Q: The target is a DUF2155 domain-containing protein from Alphaproteobacteria.

Target sequence: MTFDSLLSNEIIKGEGIVLRVLNKITTQKVYIVMPLSQKLELDNSEIIIYSCLRIENEGIPDEIALMKHTRRNENKSKDFLGWIFRSSKYLNSPTNPIFDFKLEECLIKDPIFMKELRTYQK

Starting minibinder: MEKEVSEIVESNGKKFRVTAVKDEDGEEYFVIRRIPSEDDDDEGYFMAVFPPPDDLDDAGIDFVAELFGGLEADILKAAAKRLAKALQ

Backbone model:
């Protein structure tokens, strides 16, 4: 074990995200697979994921995503722009009365979760 | 073996591809994807993976429909029923 482990962080940039969205009222849960920078529109809000990073170090790897969350018909002070963490959805997350958001996975390359999608690309 | 069935629905001037899937492990799910217009270069698209149709109640259908702006819940519900039957 050397001090190189303390200075050595590998950051792997993803090309997409798997975002888990929970409707807290109905308890329904959906996994959304999308590329970065695409707007996700929900009933009361809009979400954009600008970046999804896998951070590898000597400890347990984590993933973080840069999320913008805007609530419709709310004042701008309620807007959220920040990093959300896979390791803890409660560490830093937007406030939404209906939905709960969790970073499920950063997609580094092709979406392995949806391999059937190649047959629908028309 | 893997099975999948899909159809295109139109709602509020937008087109969506709805797909019911049963993979080789027997896991069933829905995928919904907006079909971009050929006249416009879309910025991108997304898809969402949902529980199988048998697991969705009316509130779940409403939630899924709302994720795709312009997709009406009764249109989605009818498509889900057709696709679930065809998948069997």
């Amino acid at each position: 074990m050397t001090f190189d482990s303390l200075l050595s962080n590998e950051i792997i940039k993803g090309e997409g995200i798997v975002l888990r969205v929970l409707n807290k009222i109905t308890t329904q849960k959906v996994y959304i697979v999308m590329p970065l920078s695409q707007k996700l529109e929900l009933d009361n809000s809009e979400i954009i994921i600008y970046s999804c990073l896998r951070i590898e170090n000597e400890g347990i790897p984590d993933e973080i995503a840069l999320m913008k969350h805007t609530r419709r018909n709310e004042n701008k002070s309620k807007d959220f722009l920040g990093w959300i963490f896979r390791s803890s959805k409660y560490l830093n997350s937007p406030t939404n009365p209906i939905f709960d958001f969790k970073l499920e996975e950063c997609l580094i390359k092709d979406p392995i979760f949806m391999k059937e999608l190649r047959t629908y690309q028309k | 073996m893997e099975k999948e069935v899909s159809e295109i629905v139109e709602s509020n001037g937008k087109k969506f591809r709805v797909t019911a899937v049963k993979d080789e492990d027997g896991e069933e799910y829905f995928v919904i994807r907006r079909i971009p217009s050929e006249d416009d270069d879309d910025e991108g698209y997304f898809m969402a993976v949902f529980p199988p149709p048998d697991d969705l109640d009316d509130a779940g259908i409403d939630f899924v429909a709302e994720l795709f702006g312009g997709l009406e819940a009764d249109i989605l519900k009818a498509a889900a029923k057709r696709l679930a039957k065809a998948l069997q």

A: All structures and binding effects here are inferred by computation, not observed in experiments.

Q: Is predicted binding lower or higher after the swap F63L, in the binder's first helix?

A: Neither; it is essentially the same. F63 rests against the target's V21, N23, Q28, V30 and F99. Leucine keeps Q28, V30 and F99 but lets go of V21 and N23, while the binder's Y45 picks up the target's P35. A fairly large hydrophobic side chain seems to suffice, and the starting design remains the baseline.

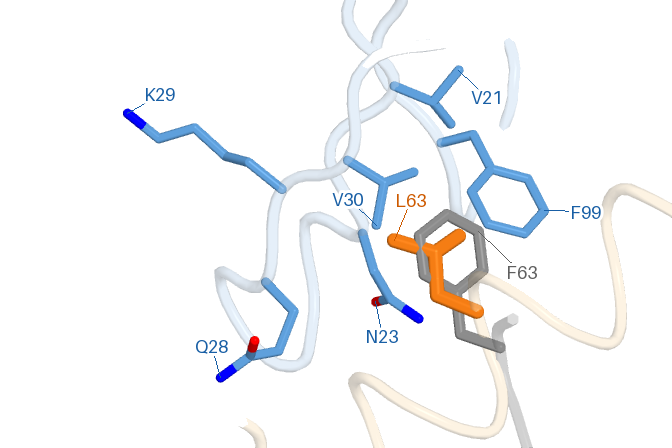
F63L beside target V21, N23, Q28, V30 and F99, with the old side chain gray, the new one orange and target residues blue. Throughout, dashed lines are the polar contacts of just the one model drawn; the text counts only contacts that most of the models share.

Q: What does R17Y, in the binder's second strand, do to binding?

A: It leaves predicted binding about unchanged. Neither arginine nor tyrosine makes a lasting contact with the target, so the swap has little to act on, although the binder's modelled placement shifts. R17 stays.

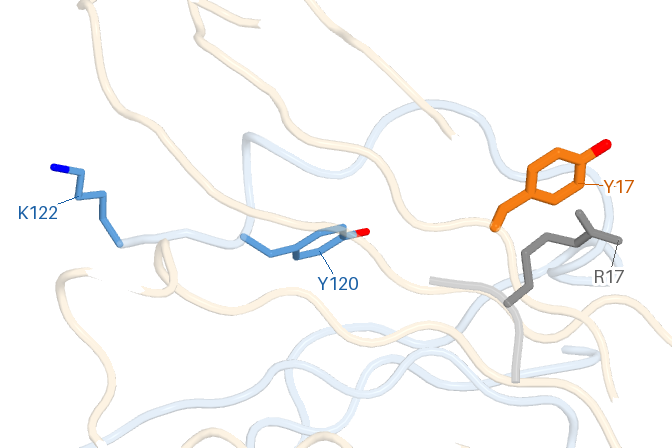
R17Y with target Y120 and K122.

Q: Does A48F, in the fourth strand, undermine what the baseline does well?

A: Yes, predicted binding falls. A48 only grazes the target's V30, Y31 and I32, and with phenylalanine the complex has no reliable predicted arrangement. The binder's neighboring M47 and V49 form backbone hydrogen bonds to the target's V33 and Y31, so a bulky ring between them may obstruct that strand pairing. The swap is dropped.

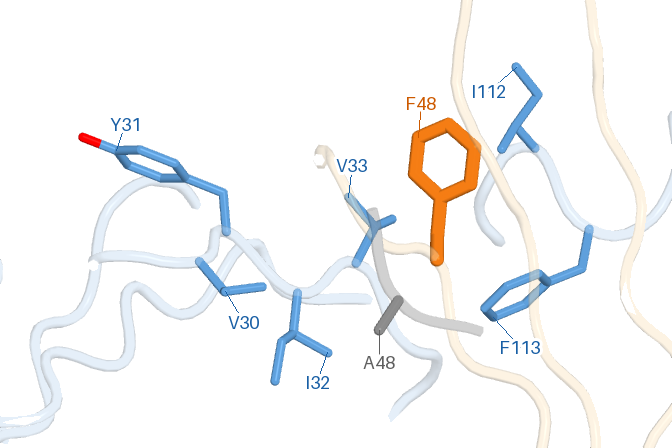
A48F with target V30, Y31, I32 and V33.

Q: Is binding expected to be lower or higher after A59E, in the first helix?

A: About the same. Alanine sits against the target's loop residue T26, whereas glutamate hardly reaches it and the binder settles somewhat differently. That small contact appears dispensable, and the baseline keeps A59.

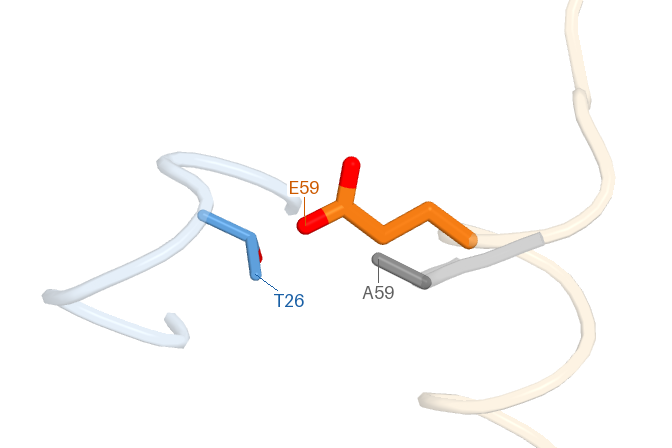
A59E with target T26.

Q: What does L67K, further along that helix, do?

A: It impairs predicted binding. Leucine lies on the target's V30 and I32, and with lysine no dependable binding arrangement emerges. The likely cause is the cost of putting a charge against hydrophobic side chains, so the swap is set aside.

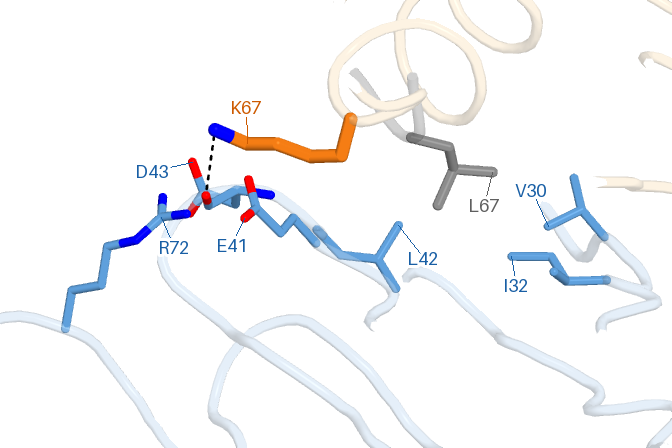
L67K with target V30, I32, L42 and D43.

Q: Does E66R, next door, undermine the baseline?

A: No, it keeps pace in the predictions. E66 sits near the target's D43, which is also negative, and arginine turns that pairing into a salt bridge. The binder also shifts, and its D57 gains a hydrogen bond to the target's Q28. Water may screen these charges, which would explain why an attractive-looking change brings no clear gain. E66 stays.

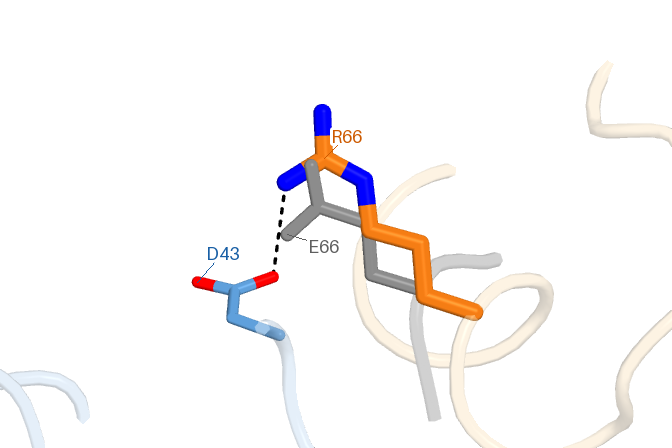
E66R with target D43.

Q: Is predicted binding lower or higher after P52I, in the loop following the fourth strand?

A: Higher, and P52I enters the baseline. Neither residue touches the target consistently. Elsewhere, the target's I32 gains contact with the binder's F46 and loses it with L67. Replacing proline may give the loop useful freedom, but the contacts do not explain the improvement.

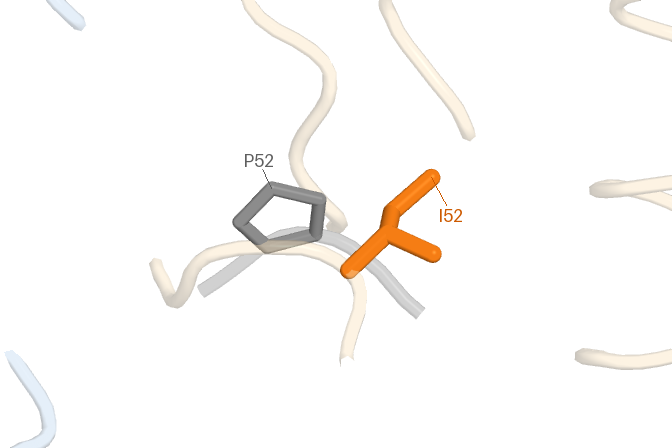
P52I, with no target residue near enough to be drawn.

Q: What does F63V do to this baseline?

A: It weakens predicted binding. Here F63 lies against the target's N23, V30 and F99, and valine retains only N23. Leucine was tolerated earlier and still reached V30 and F99, which suggests that this position needs enough length to meet those hydrophobic residues. Valine also suits a helix less well. F63 is kept.

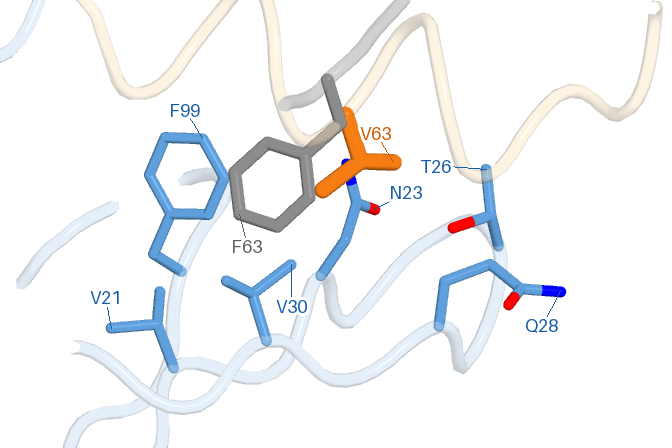
F63V with target V21, N23, V30 and F99.

Q: Does F46Q, in the loop before the fourth strand, undermine the baseline?

A: Yes, binding is predicted to drop. The ring covers the target's I32, M34 and L40, while glutamine holds only L40. The binder's V31 also loses the target's L117. New contacts from binder Y45 to target P35 and binder D58 to target Q28 do not compensate. A polar amide seems a poor cover for this greasy patch, so F46 remains.

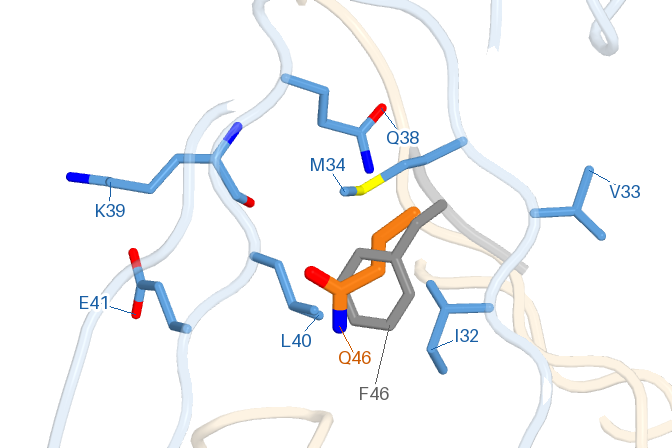
F46Q with target I32, M34, Q38 and L40.

Q: Is modelled binding lower or higher after P51Q, at the end of the fourth strand?

A: Lower. Proline just brushes the target's Q121, and glutamine just brushes K122, which is too little to account for the decline. Proline may help hold the local backbone shape, and it stays.

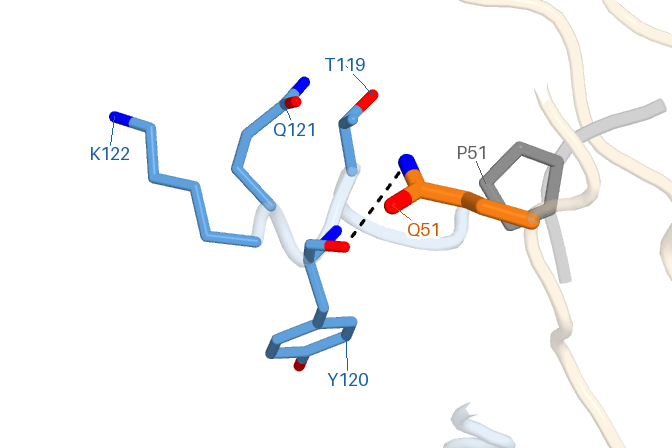
P51Q with target Q121 and K122.

Q: What does F50H, one residue earlier, do?

A: It sharply impairs predicted binding and is discarded. In this baseline F50 only lightly touches the target's K29 and V30, and histidine does likewise while also skimming Q28. Those contacts cannot explain so large a loss. Perhaps the more polar ring sits badly beside V30, or gives less support to the binder's own fold.

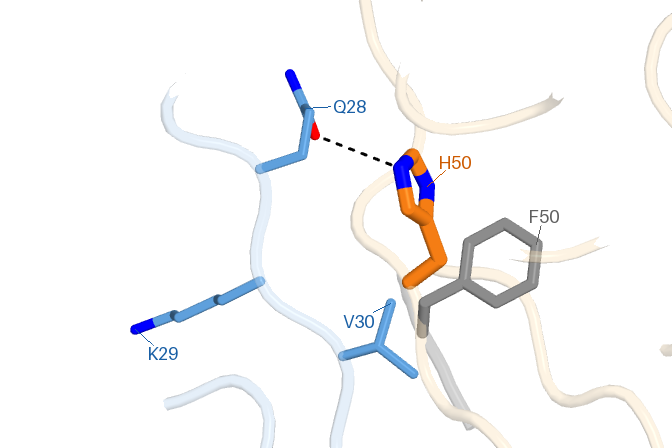
F50H with target Q28, K29 and V30.

Q: Does L67F undermine what the baseline does well?

A: No, it builds on it, with stronger predicted binding. Leucine now contacts the target's V30 and L42. Phenylalanine keeps both and extends to V21, I32 and L40. Together with the loss seen for lysine, this suggests a hydrophobic hollow with room for a broad ring. L67F joins P52I in the baseline.

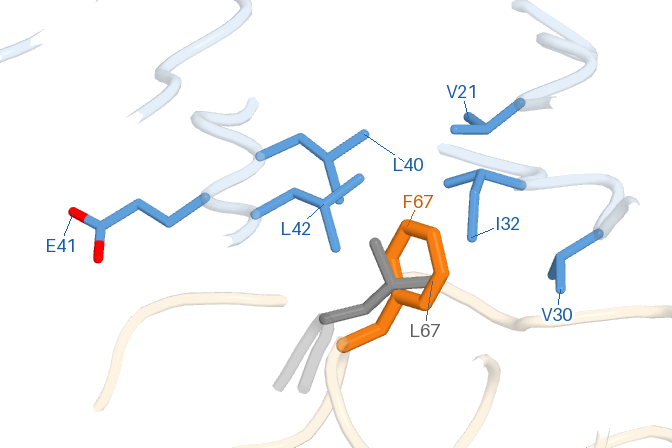
L67F with target V21, V30, I32, L40 and L42.

Q: Is predicted binding lower or higher after G60S, in the first helix?

A: Neither, to any clear degree. Glycine scarcely meets the target's Q28, and serine settles against it, but so small a side chain apparently adds too little to matter. The baseline is unchanged.

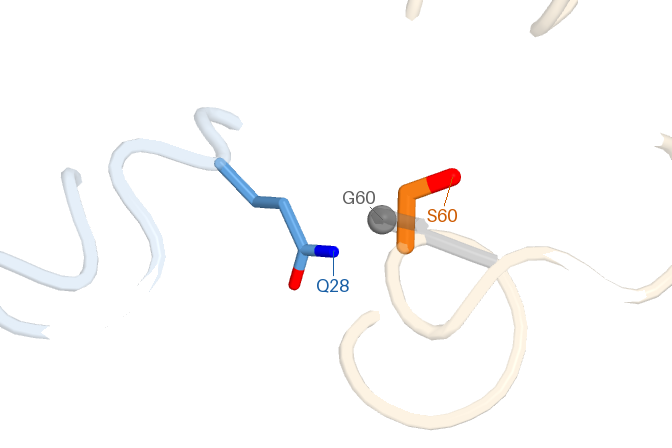
G60S with target Q28.

Q: And what does G60L do?

A: It enhances predicted binding. Leucine also lies against the target's Q28, and the binder's D57 gains a hydrogen bond to that residue, although binder E66 comes near the like-charged target D43. Since serine reached Q28 without benefit, the gain may come from leucine's larger nonpolar surface or its stronger preference for a helix. G60L is carried forward.

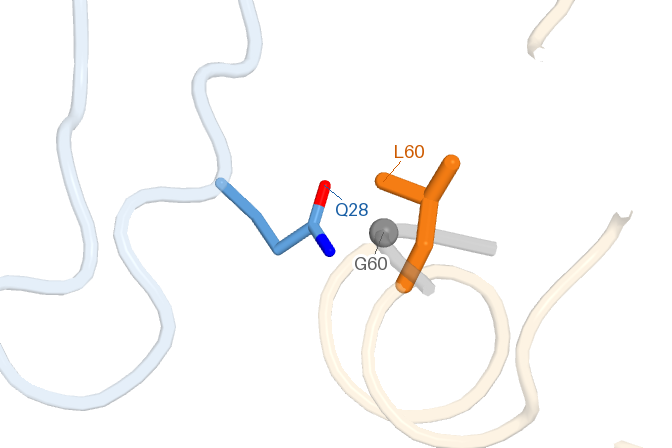
G60L with target Q28.

Q: Does F46Q undermine the baseline now that it includes L67F and G60L?

A: Yes, predicted binding falls again. Phenylalanine's packing against the target's I32, M34, Q38 and L40 gives way to a hydrogen bond with Q38. The binder's Y45 gains contact with target P111, and its L60 gains a backbone hydrogen bond to target Q28. These additions apparently cannot replace the lost hydrophobic cover, so F46 stays.

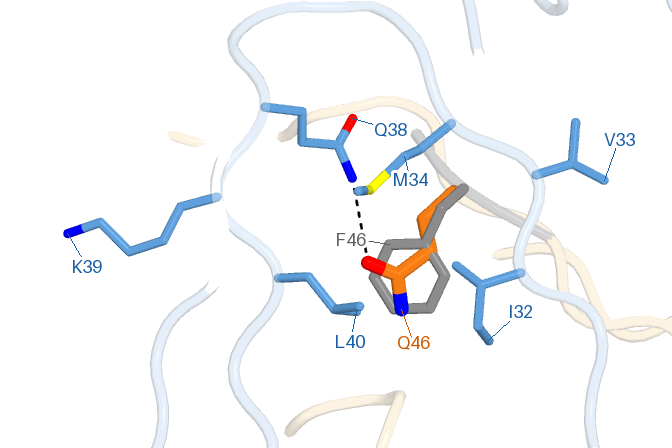
F46Q with target I32, M34, Q38 and L40.

Q: Is binding expected to be lower or higher after V49Q, in the fourth strand?

A: Much lower. Glutamine preserves the backbone pairing with the target's Y31, and adds packing on L117 and Q121 and a backbone hydrogen bond to Q121. Elsewhere, binder D57 loses its bond to target Q28, and binder F63 loses target K29. Valine's branched, nonpolar shape suits a strand and may help position the binder, though the contacts explain the size of the drop only in part. V49 is retained.

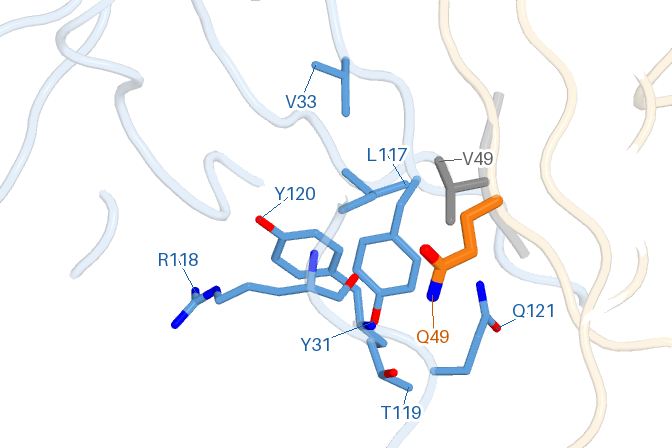
V49Q with target Y31, L117 and Q121.

Q: What does A48V do?

A: It improves predicted binding and goes into the baseline. Where alanine only skims the target's V30, Y31 and I32, valine fits against V30 and I32. The binder's E66 also gains a hydrogen bond to the backbone of target D43. Given the loss with phenylalanine earlier, this looks like a small gap that suits a modest, strand-favoring side chain.

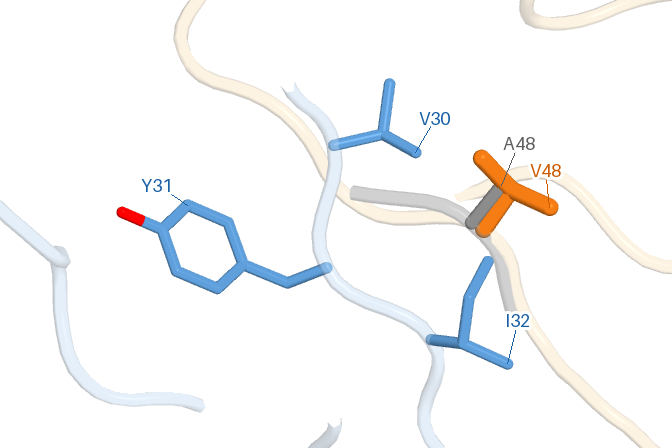
A48V with target V30, Y31 and I32.

Q: Which design is the best overall?

A: The one carrying P52I, L67F, G60L and A48V. It is predicted to bind far better than the starting design, and its interface is modelled with confidence.

Final sequence: MEKEVSEIVESNGKKFRVTAVKDEDGEEYFVIRRIPSEDDDDEGYFMVVFPIPDDLDDALIDFVAEFFGGLEADILKAAAKRLAKALQ

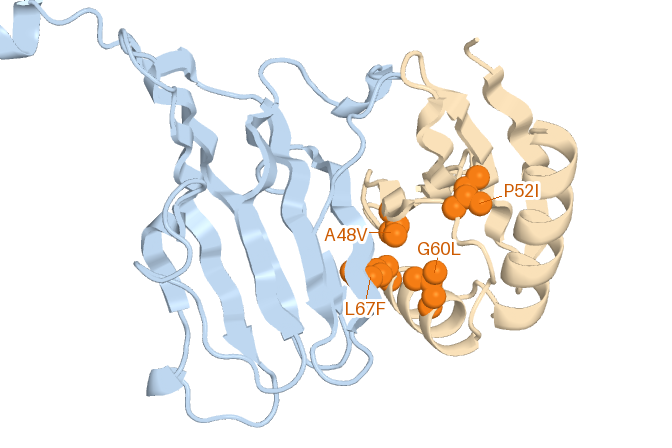
The final complex, with the target pale blue, the binder pale orange and the side chains that differ from the start as orange spheres.

Q: What does this target want from a binder?

A: The predictions favor a paired strand with hydrophobic packing alongside it. The binder's M47 and V49 bond through their backbones to the target's V33 and Y31. In that strand, they favor valine at 48 to meet target V30 and I32, valine over glutamine at 49, phenylalanine over histidine at 50 and proline over glutamine at 51.

Large nonpolar side chains cover the surrounding surface. Binder F46 lies on target I32, M34 and L40, and binder F67 on target V21, V30, I32, L40 and L42. Position 63 needs the reach of phenylalanine or leucine to meet target V30 and F99. At the edge, leucine is favored at 60, against target Q28, which also forms a hydrogen bond with binder D57. Isoleucine is favored at 52 despite making no steady contact.

The predictions argue against polar or charged replacements at 46, 49, 50 and 67, a bulky ring at 48 and a short side chain at 63. An extra hydrogen bond or salt bridge does not guarantee a predicted gain on this target, least of all when it costs hydrophobic packing.